Interviewer: The starting design is a nanobody against a nuclear transport factor 2 family protein from Actinomycetes.

The target is: MKTTLPTDCGNAPRIGIVADVVTNWAKGDAEALAEWLTDDATWTLVGTAEHNGEDTALHVCPSDAATHLEVLSIITHGRLASCDGFLDTEKGRIGFSHAFRFASTSKTAKIKDVRSYCIDVPR

The starting binder is: QLQLVESGGGLVQAGGSLRLSCTASGSAKTIGWFRQGPGKEREFVAVIQESDGRTYYVDSVKGRFTISRDNAKNTLYLQMNSLKSEDTAVYYCAASNNFFLLDMNYWGKGTRVTVSS

Computed backbone of the complex, before any changes:
């Protein structure tokens, strides 16, 4: 998978964490993704379902292997973060936006809540 | 209108092995196995991501079950080794063309597996 990250969003530690999280999500690396989730984390796939519990990370992974991940922006403030971009697969492009809530402002805090908006982008 | 037909279920002693088969009438982004035990909700067992062949398993079956496919026969397999009584369930072949890995929209009728002590 080719990965393109934004270069103009600053260098705060949480920016790197969000980049890692969205990269692992795009790769379908549910084990690596789960390491950033609290035990009681909730991940809402808006328009589809809400997931919590042991298999949350696996339920939110894409069904196709991405050939290209492009992250257009990452914004962080306190416990909150967001990112947006797109995935390219052999079947087409998926536009995404993820909103994150971390358990605390600590740079080692895990994610307690995610809302994801994932939309097919016609080409 | 993807059709999935399971076979290979049966009665087996604990510690034994069984291989399930699923014949698919076409392709999907993901294909795999779910199961429903007596009085339980349907749960994920194993899935293949078709684009790169990556496999995923529920923790309780890792090291015991192996998902595989034969593209020439358009057939999915689940090799189940070291079977336990808690593996007793109806096993469903499932597939998806949806965006999310486990968001299954095609289901077989199921095949029963009973593990006796």
């Amino acid at each position: 998978m080719k990965t393109t990250l934004p270069t103009d969003c600053g260098n705060a530690p949480r920016i790197g964490i969000v980049a890692d999280v969205v990269t692992n999500w795009a790769k379908g690396d549910a084990e690596a993704l789960a390491e950033w989730l609290t035990d009681d984390a909730t991940w809402t796939l808006v328009g589809t379902a809400e997931h919590n519990g042991e298999d949350t990370a696996l339920h939110v992974c894409p069904s196709d292997a991405a050939t290209h991940l492009e992250v257009l922006s990452i914004i962080t403030h306190g416990r909150l973060a967001s990112c947006d971009g797109f995935l390219d697969t052999e079947k087409g492009r998926i536009g995404f936006s993820h909103a994150f809530r971390f358990a605390s402002t600590s740079k080692t805090a895990k994610i307690k809540d995610v809302r994801s908006y994932c939309i097919d982008v016609p080409r | 209108q993807l059709q999935l037909v399971e076979s290979g279920g049966g009665l087996v002693q604990a510690g034994g092995s069984l291989r399930l088969s699923c014949t698919a009438s076409g392709s999907a982004k993901t294909i795999g196995w779910f199961r429903q035990g007596p009085g339980k909700e349907r749960e994920f067992v194993a899935v293949i991501q078709e684009s790169d062949g990556r496999t995923y398993y529920v923790d309780s079956v890792k090291g015991r079950f192996t998902i595989s496919r034969d593209n020439a026969k358009n057939t999915l397999y689940l090799q189940m080794n070291s079977l336990k009584s808690e593996d007793t369930a109806v096993y469903y072949c499932a597939a998806s063309n949806n965006f999310f890995l486990l968001d299954m929209n095609y289901w077989g009728k199921g095949t029963r597996v009973t593990v006796s002590s």

How does it sit?

Designer: Numbering sequentially along each chain, rather than by an antibody scheme, it centres on the target's stretch from L58 to A65, where a helix runs into a loop. The binder's backbone at N98, F99 and L101 hydrogen-bonds to that loop, while the side chains from F99 to L102 cover the nearby helix and strands. Binder K29 and K62 form salt bridges with target D64 and E31, respectively. Every verdict on binding comes from a predicted interface, so structures and outcomes alike are computed, not measured.

Interviewer: The first step is N98Y, at a binder asparagine whose backbone hydrogen-bonds to target S63. True or false: it strengthens binding.

Designer: False; predicted binding gets weaker. The variant has no reliable placement on the target, so its contacts can't explain why. Tyrosine has the same backbone groups, but may favor a different loop shape. The starting design remains the parent sequence, the one each replacement is made in and compared with.

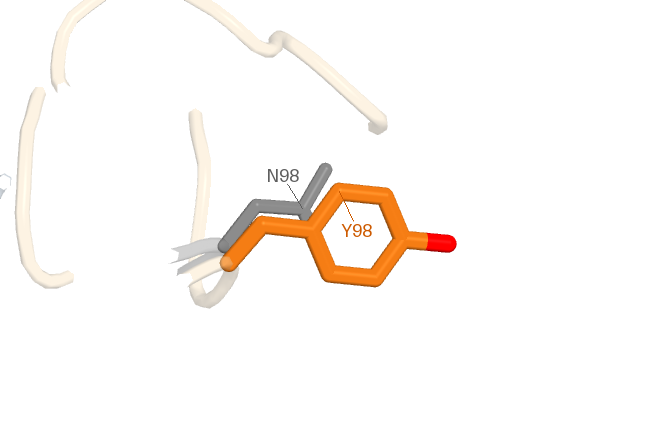
Binder replacement N98Y, with the old side chain gray and the new one orange; target residues, blue in close-ups, are too distant to appear here. Each close-up shows one of several predicted models, with close polar atoms joined by dashes; only those that persist from model to model count as bonds in the text.

Interviewer: Binder L101 rests against target L58 and C61, and shares a backbone hydrogen bond with C61. Does L101D hurt binding?

Designer: Yes, it is predicted to hurt badly, and no trustworthy pose emerges. Aspartate probably puts a charge where leucine supplies a nonpolar surface, and burying a charge without a partner is costly.

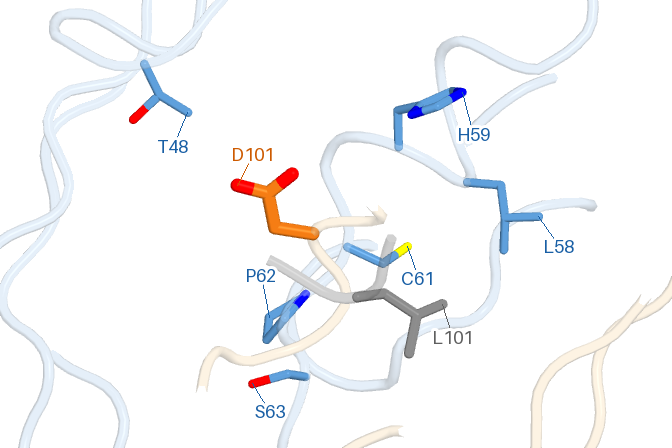
L101D, laid onto the parent's pose, with target T48, L58, H59, C61, P62 and S63.

Interviewer: Binder D103 only grazes target T48. Would D103K be preferred over the parent sequence?

Designer: No, the parent is predicted to bind far better. The variant's position on the target is uncertain. Lysine reverses the charge and adds length, but this step alone can't separate those effects from the loss of aspartate.

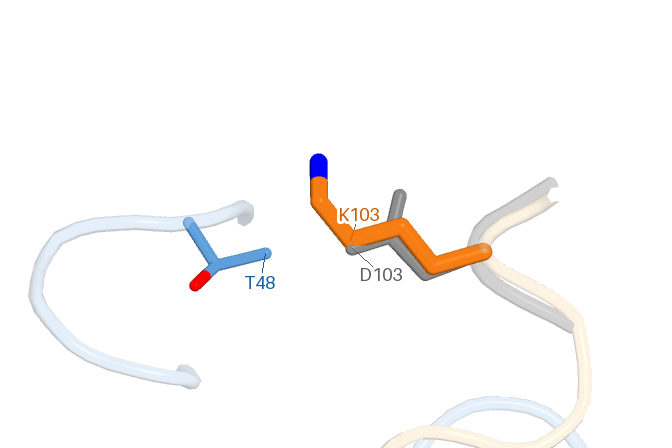
D103K beside target T48.

Interviewer: D103S puts a small, neutral side chain at that same marginal contact. Is binding lost?

Designer: Yes, predicted binding declines steeply, again without a dependable pose. Serine is neither long nor positive, which suggests that losing aspartate is itself the trouble.

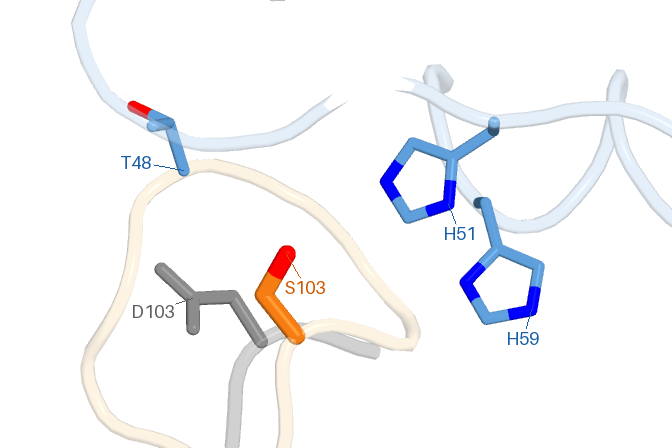
D103S with target T48, H51 and H59.

Interviewer: True or false: D103Y, offering an aromatic ring where aspartate brushes target T48, strengthens binding.

Designer: False; computed binding gets much weaker. The complex is too uncertain to assign contacts, and the added surface apparently can't make up for the missing aspartate.

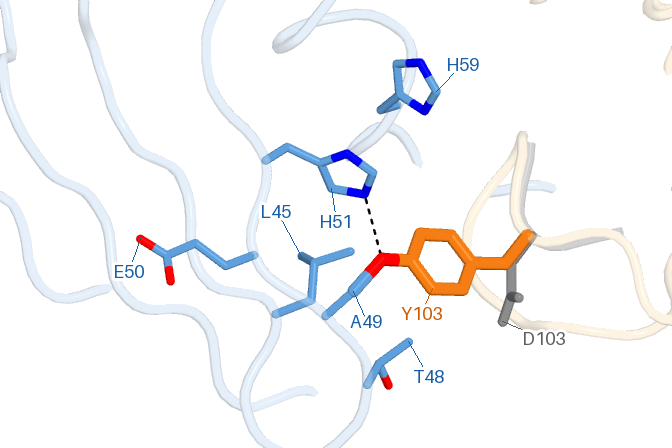
D103Y with target L45, T48, A49, E50, H51 and H59.

Interviewer: Does D103H, with a smaller, polar ring near target T48, hurt binding?

Designer: Yes, it hurts greatly in the prediction, with no settled pose. Four quite different replacements all fare poorly, which so faint a contact doesn't explain. Aspartate may help shape the binder's own loop, or its negative charge may matter. D103 stays.

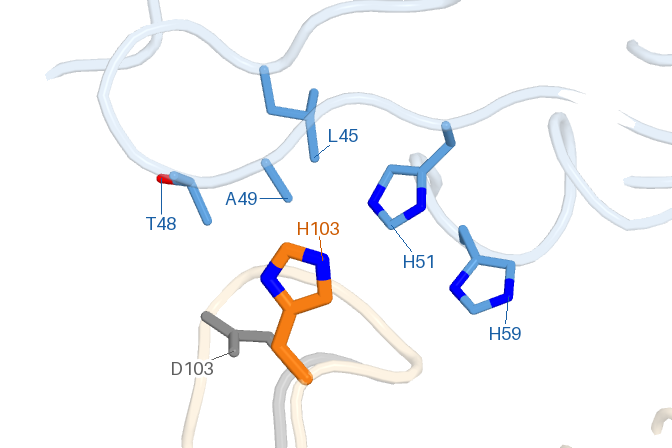
D103H with target L45, T48, A49, H51 and H59.

Interviewer: Binder R54 hydrogen-bonds to the backbone of target K27. Would R54S be preferred over the parent sequence?

Designer: No, the parent is expected to bind much better, and the variant can't be placed with confidence. Serine is probably too short to reach that backbone, and this parent may depend on the link.

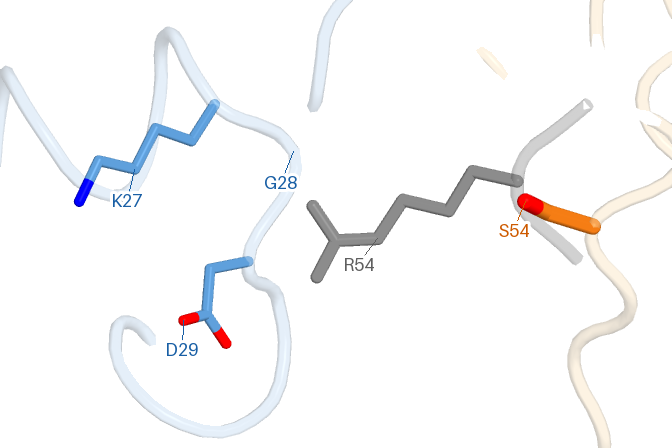
R54S with target K27, G28 and D29.

Interviewer: Binder S51 makes a hydrogen bond to the backbone of target A65. Is binding lost with S51V?

Designer: Yes, modelled binding declines. There is no reliable structure to inspect, but valine lacks serine's hydroxyl, so the likely cost is leaving a polar backbone group facing a nonpolar side chain.

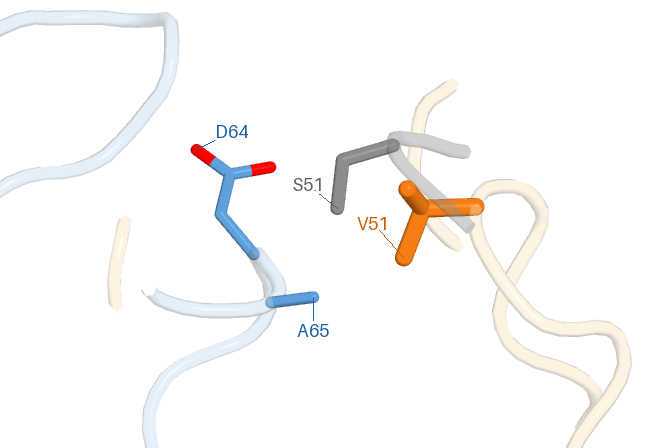
S51V with target D64 and A65.

Interviewer: Binder L102 lies against target L58 and H59. True or false: L102V strengthens binding.

Designer: False; predicted binding is far weaker, and the pose is unresolved. Valine is still hydrophobic, but it is shorter and branches closer to the backbone, so it may fall short of the helix or distort the binder's loop. The parent sequence is still the starting design.

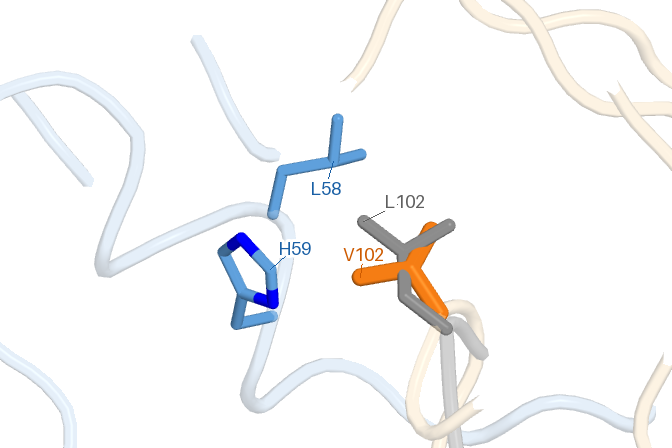
L102V with target L58 and H59.

Interviewer: Binder F99 touches target W25, P62, I94 and C118, while its backbone hydrogen-bonds to S63. Does F99M hurt binding?

Designer: No, it is predicted to help a great deal. Methionine keeps the bonds to target S63 and the contacts with I94 and C118, and trades W25 and P62 for I119 and D120. Binder F100 also loses touch with target V60. A flexible chain probably fits along the target's strand better than a rigid ring does. F99M joins the parent sequence.

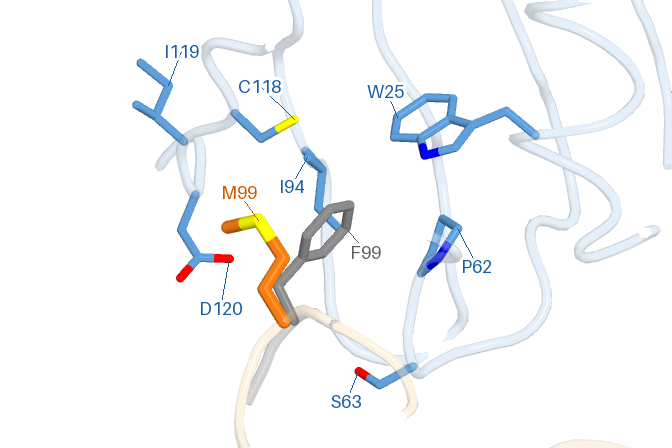
F99M with target W25, P62, S63, I94, C118, I119 and D120.

Interviewer: In this parent, binder Q49 hydrogen-bonds to the backbone of target P62 and S63, and lies along S63, D64 and A65. Would Q49R be preferred?

Designer: Yes, it is predicted to bind better. Arginine keeps that packing but swaps those hydrogen bonds for one to the backbone of target K27. Binder R54 leaves K27 and settles against target D29 in a salt bridge. The longer side chain seems to span two parts of the target while freeing R54 for a new partner. Q49R is carried forward with F99M.

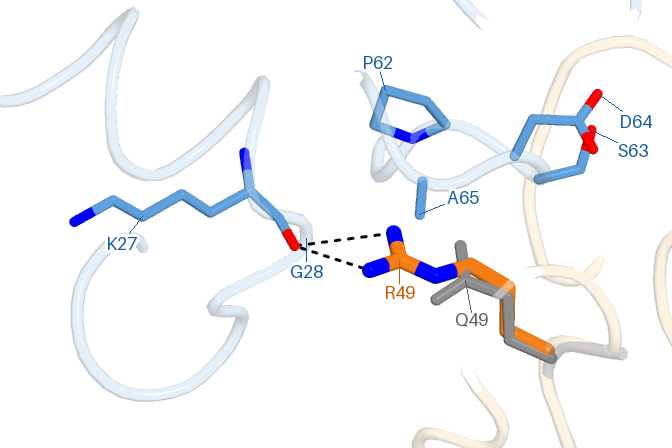
Q49R with target K27, G28, P62, S63, D64 and A65.

Interviewer: Binder M99 contacts target I94, C118, I119 and D120, with its backbone bonded to S63. Is binding lost with M99Y?

Designer: Yes, computed binding declines. Tyrosine keeps the bonds to target S63, still touches D120 and adds a hydrogen bond to it, but gives up I94, C118 and I119. The polar bond apparently doesn't repay the lost nonpolar packing, so M99 stays.

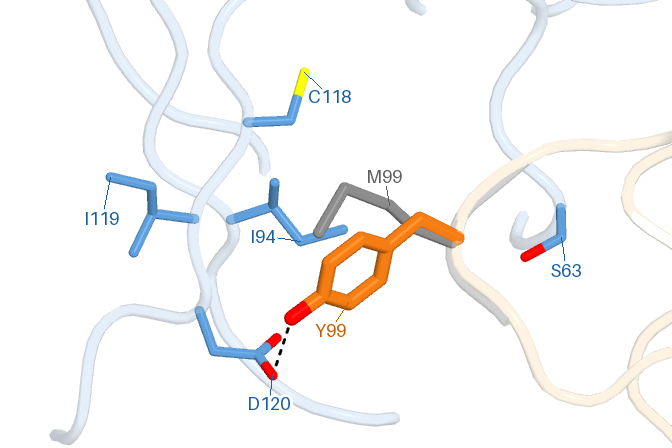
M99Y with target S63, I94, C118, I119 and D120.

Interviewer: Binder N105 has no consistent contact with the target. True or false: N105D strengthens binding.

Designer: False; predicted binding is essentially unchanged. Aspartate finds no lasting partner either, so the new charge probably sits too far away to matter. The parent sequence keeps N105.

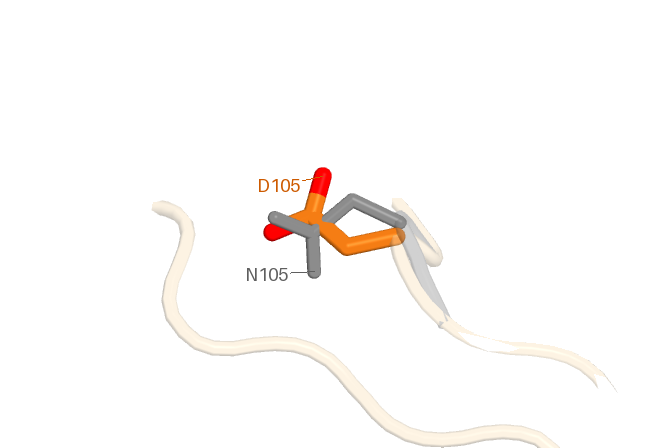
N105D, with no target residue near enough to draw.

Interviewer: Binder L101 still meets target L58 and C61, pairing backbones with C61. Does L101I hurt binding?

Designer: No, modelled binding is about the same. Isoleucine preserves those interactions and also touches target P62, with no evident benefit. Taken with L101D, this suggests that hydrophobic character matters here more than exact branching. L101 is retained.

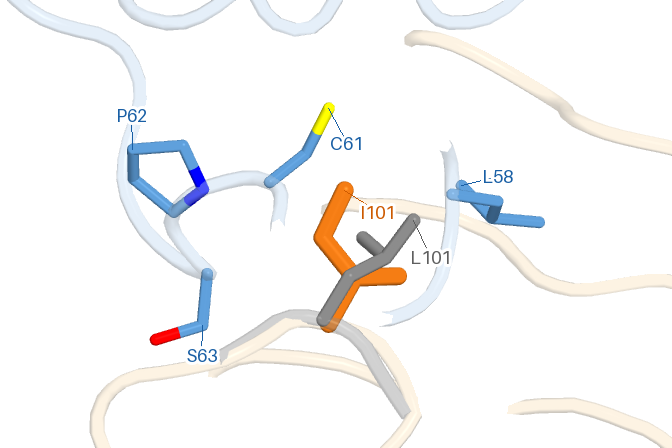
L101I with target L58, C61, P62 and S63.

Interviewer: Binder Y56 sits against target G28, A30 and L58, and hydrogen-bonds to the backbone of G28. Would Y56L be preferred over the parent sequence?

Designer: No, the parent is predicted to bind better. Leucine keeps only the contact with target L58. Binder R54 shifts from target D29 to G28 and the K27 backbone, losing its salt bridge, and binder L101 comes away from target L58. Tyrosine's ring and hydroxyl probably both grip this patch and help position their neighbors, and Y56 stays.

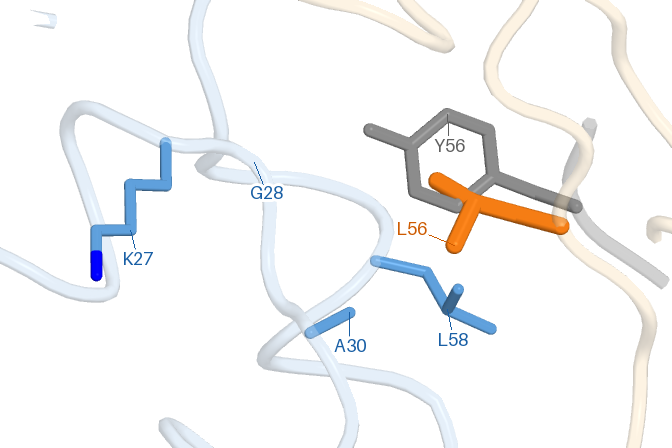
Y56L with target K27, G28, A30 and L58.

Interviewer: In the parent sequence, binder R54 leans on target D29 and forms a salt bridge with it. Is binding lost with R54E?

Designer: No, it's preserved in the prediction, although glutamate makes no persistent target contact. The salt bridge therefore looks dispensable, and is unlikely to explain the gain from Q49R. The costly R54S was made in a different parent, where R54 held the backbone of target K27. R49 now does that, which may make position 54 more tolerant, though serine and glutamate aren't compared in the same background. R54E is not carried forward.

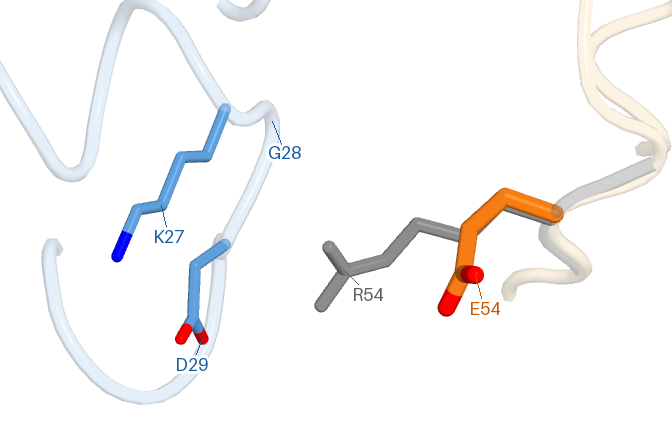
R54E with target K27, G28 and D29.

Interviewer: Which design comes out best overall?

Designer: The one with F99M and Q49R. Its modelled interface is confident, and it is predicted to bind far better than the start.

Its sequence is: QLQLVESGGGLVQAGGSLRLSCTASGSAKTIGWFRQGPGKEREFVAVIRESDGRTYYVDSVKGRFTISRDNAKNTLYLQMNSLKSEDTAVYYCAASNNMFLLDMNYWGKGTRVTVSS

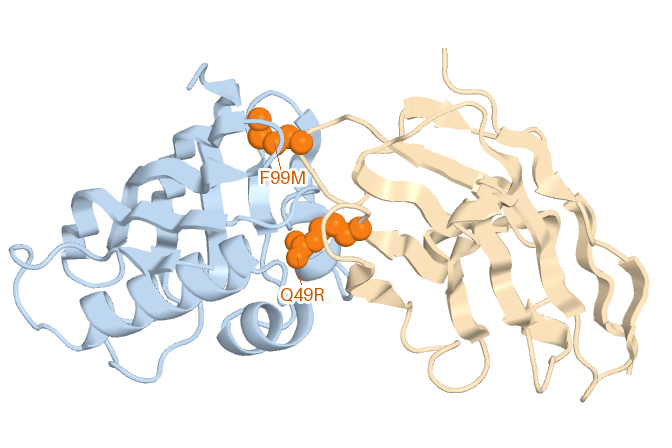
The whole final complex, with the target pale blue, the binder pale orange, and the changed side chains, M99 and R49, as orange spheres.

Interviewer: What does this target want from a binder?

Designer: The predictions favor a binder loop whose backbone pairs with target C61 and S63, with hydrophobic side chains fitted around it. That means methionine over either aromatic tried at binder position 99, leucine or isoleucine at 101, and leucine at 102.

They also favor side chains that can hydrogen-bond to the target's backbone: arginine at binder position 49 for target K27, serine at 51 for A65, and tyrosine at 56 for G28. In the best design, binder positions 54 and 105 each accept a negative charge with little predicted effect.

They argue against aspartate at binder position 101, the shorter valine at 102, tyrosine at 98, and nonpolar replacements that remove the hydroxyl at 51 or 56. They also strongly favor keeping binder D103, even though it hardly reaches the target.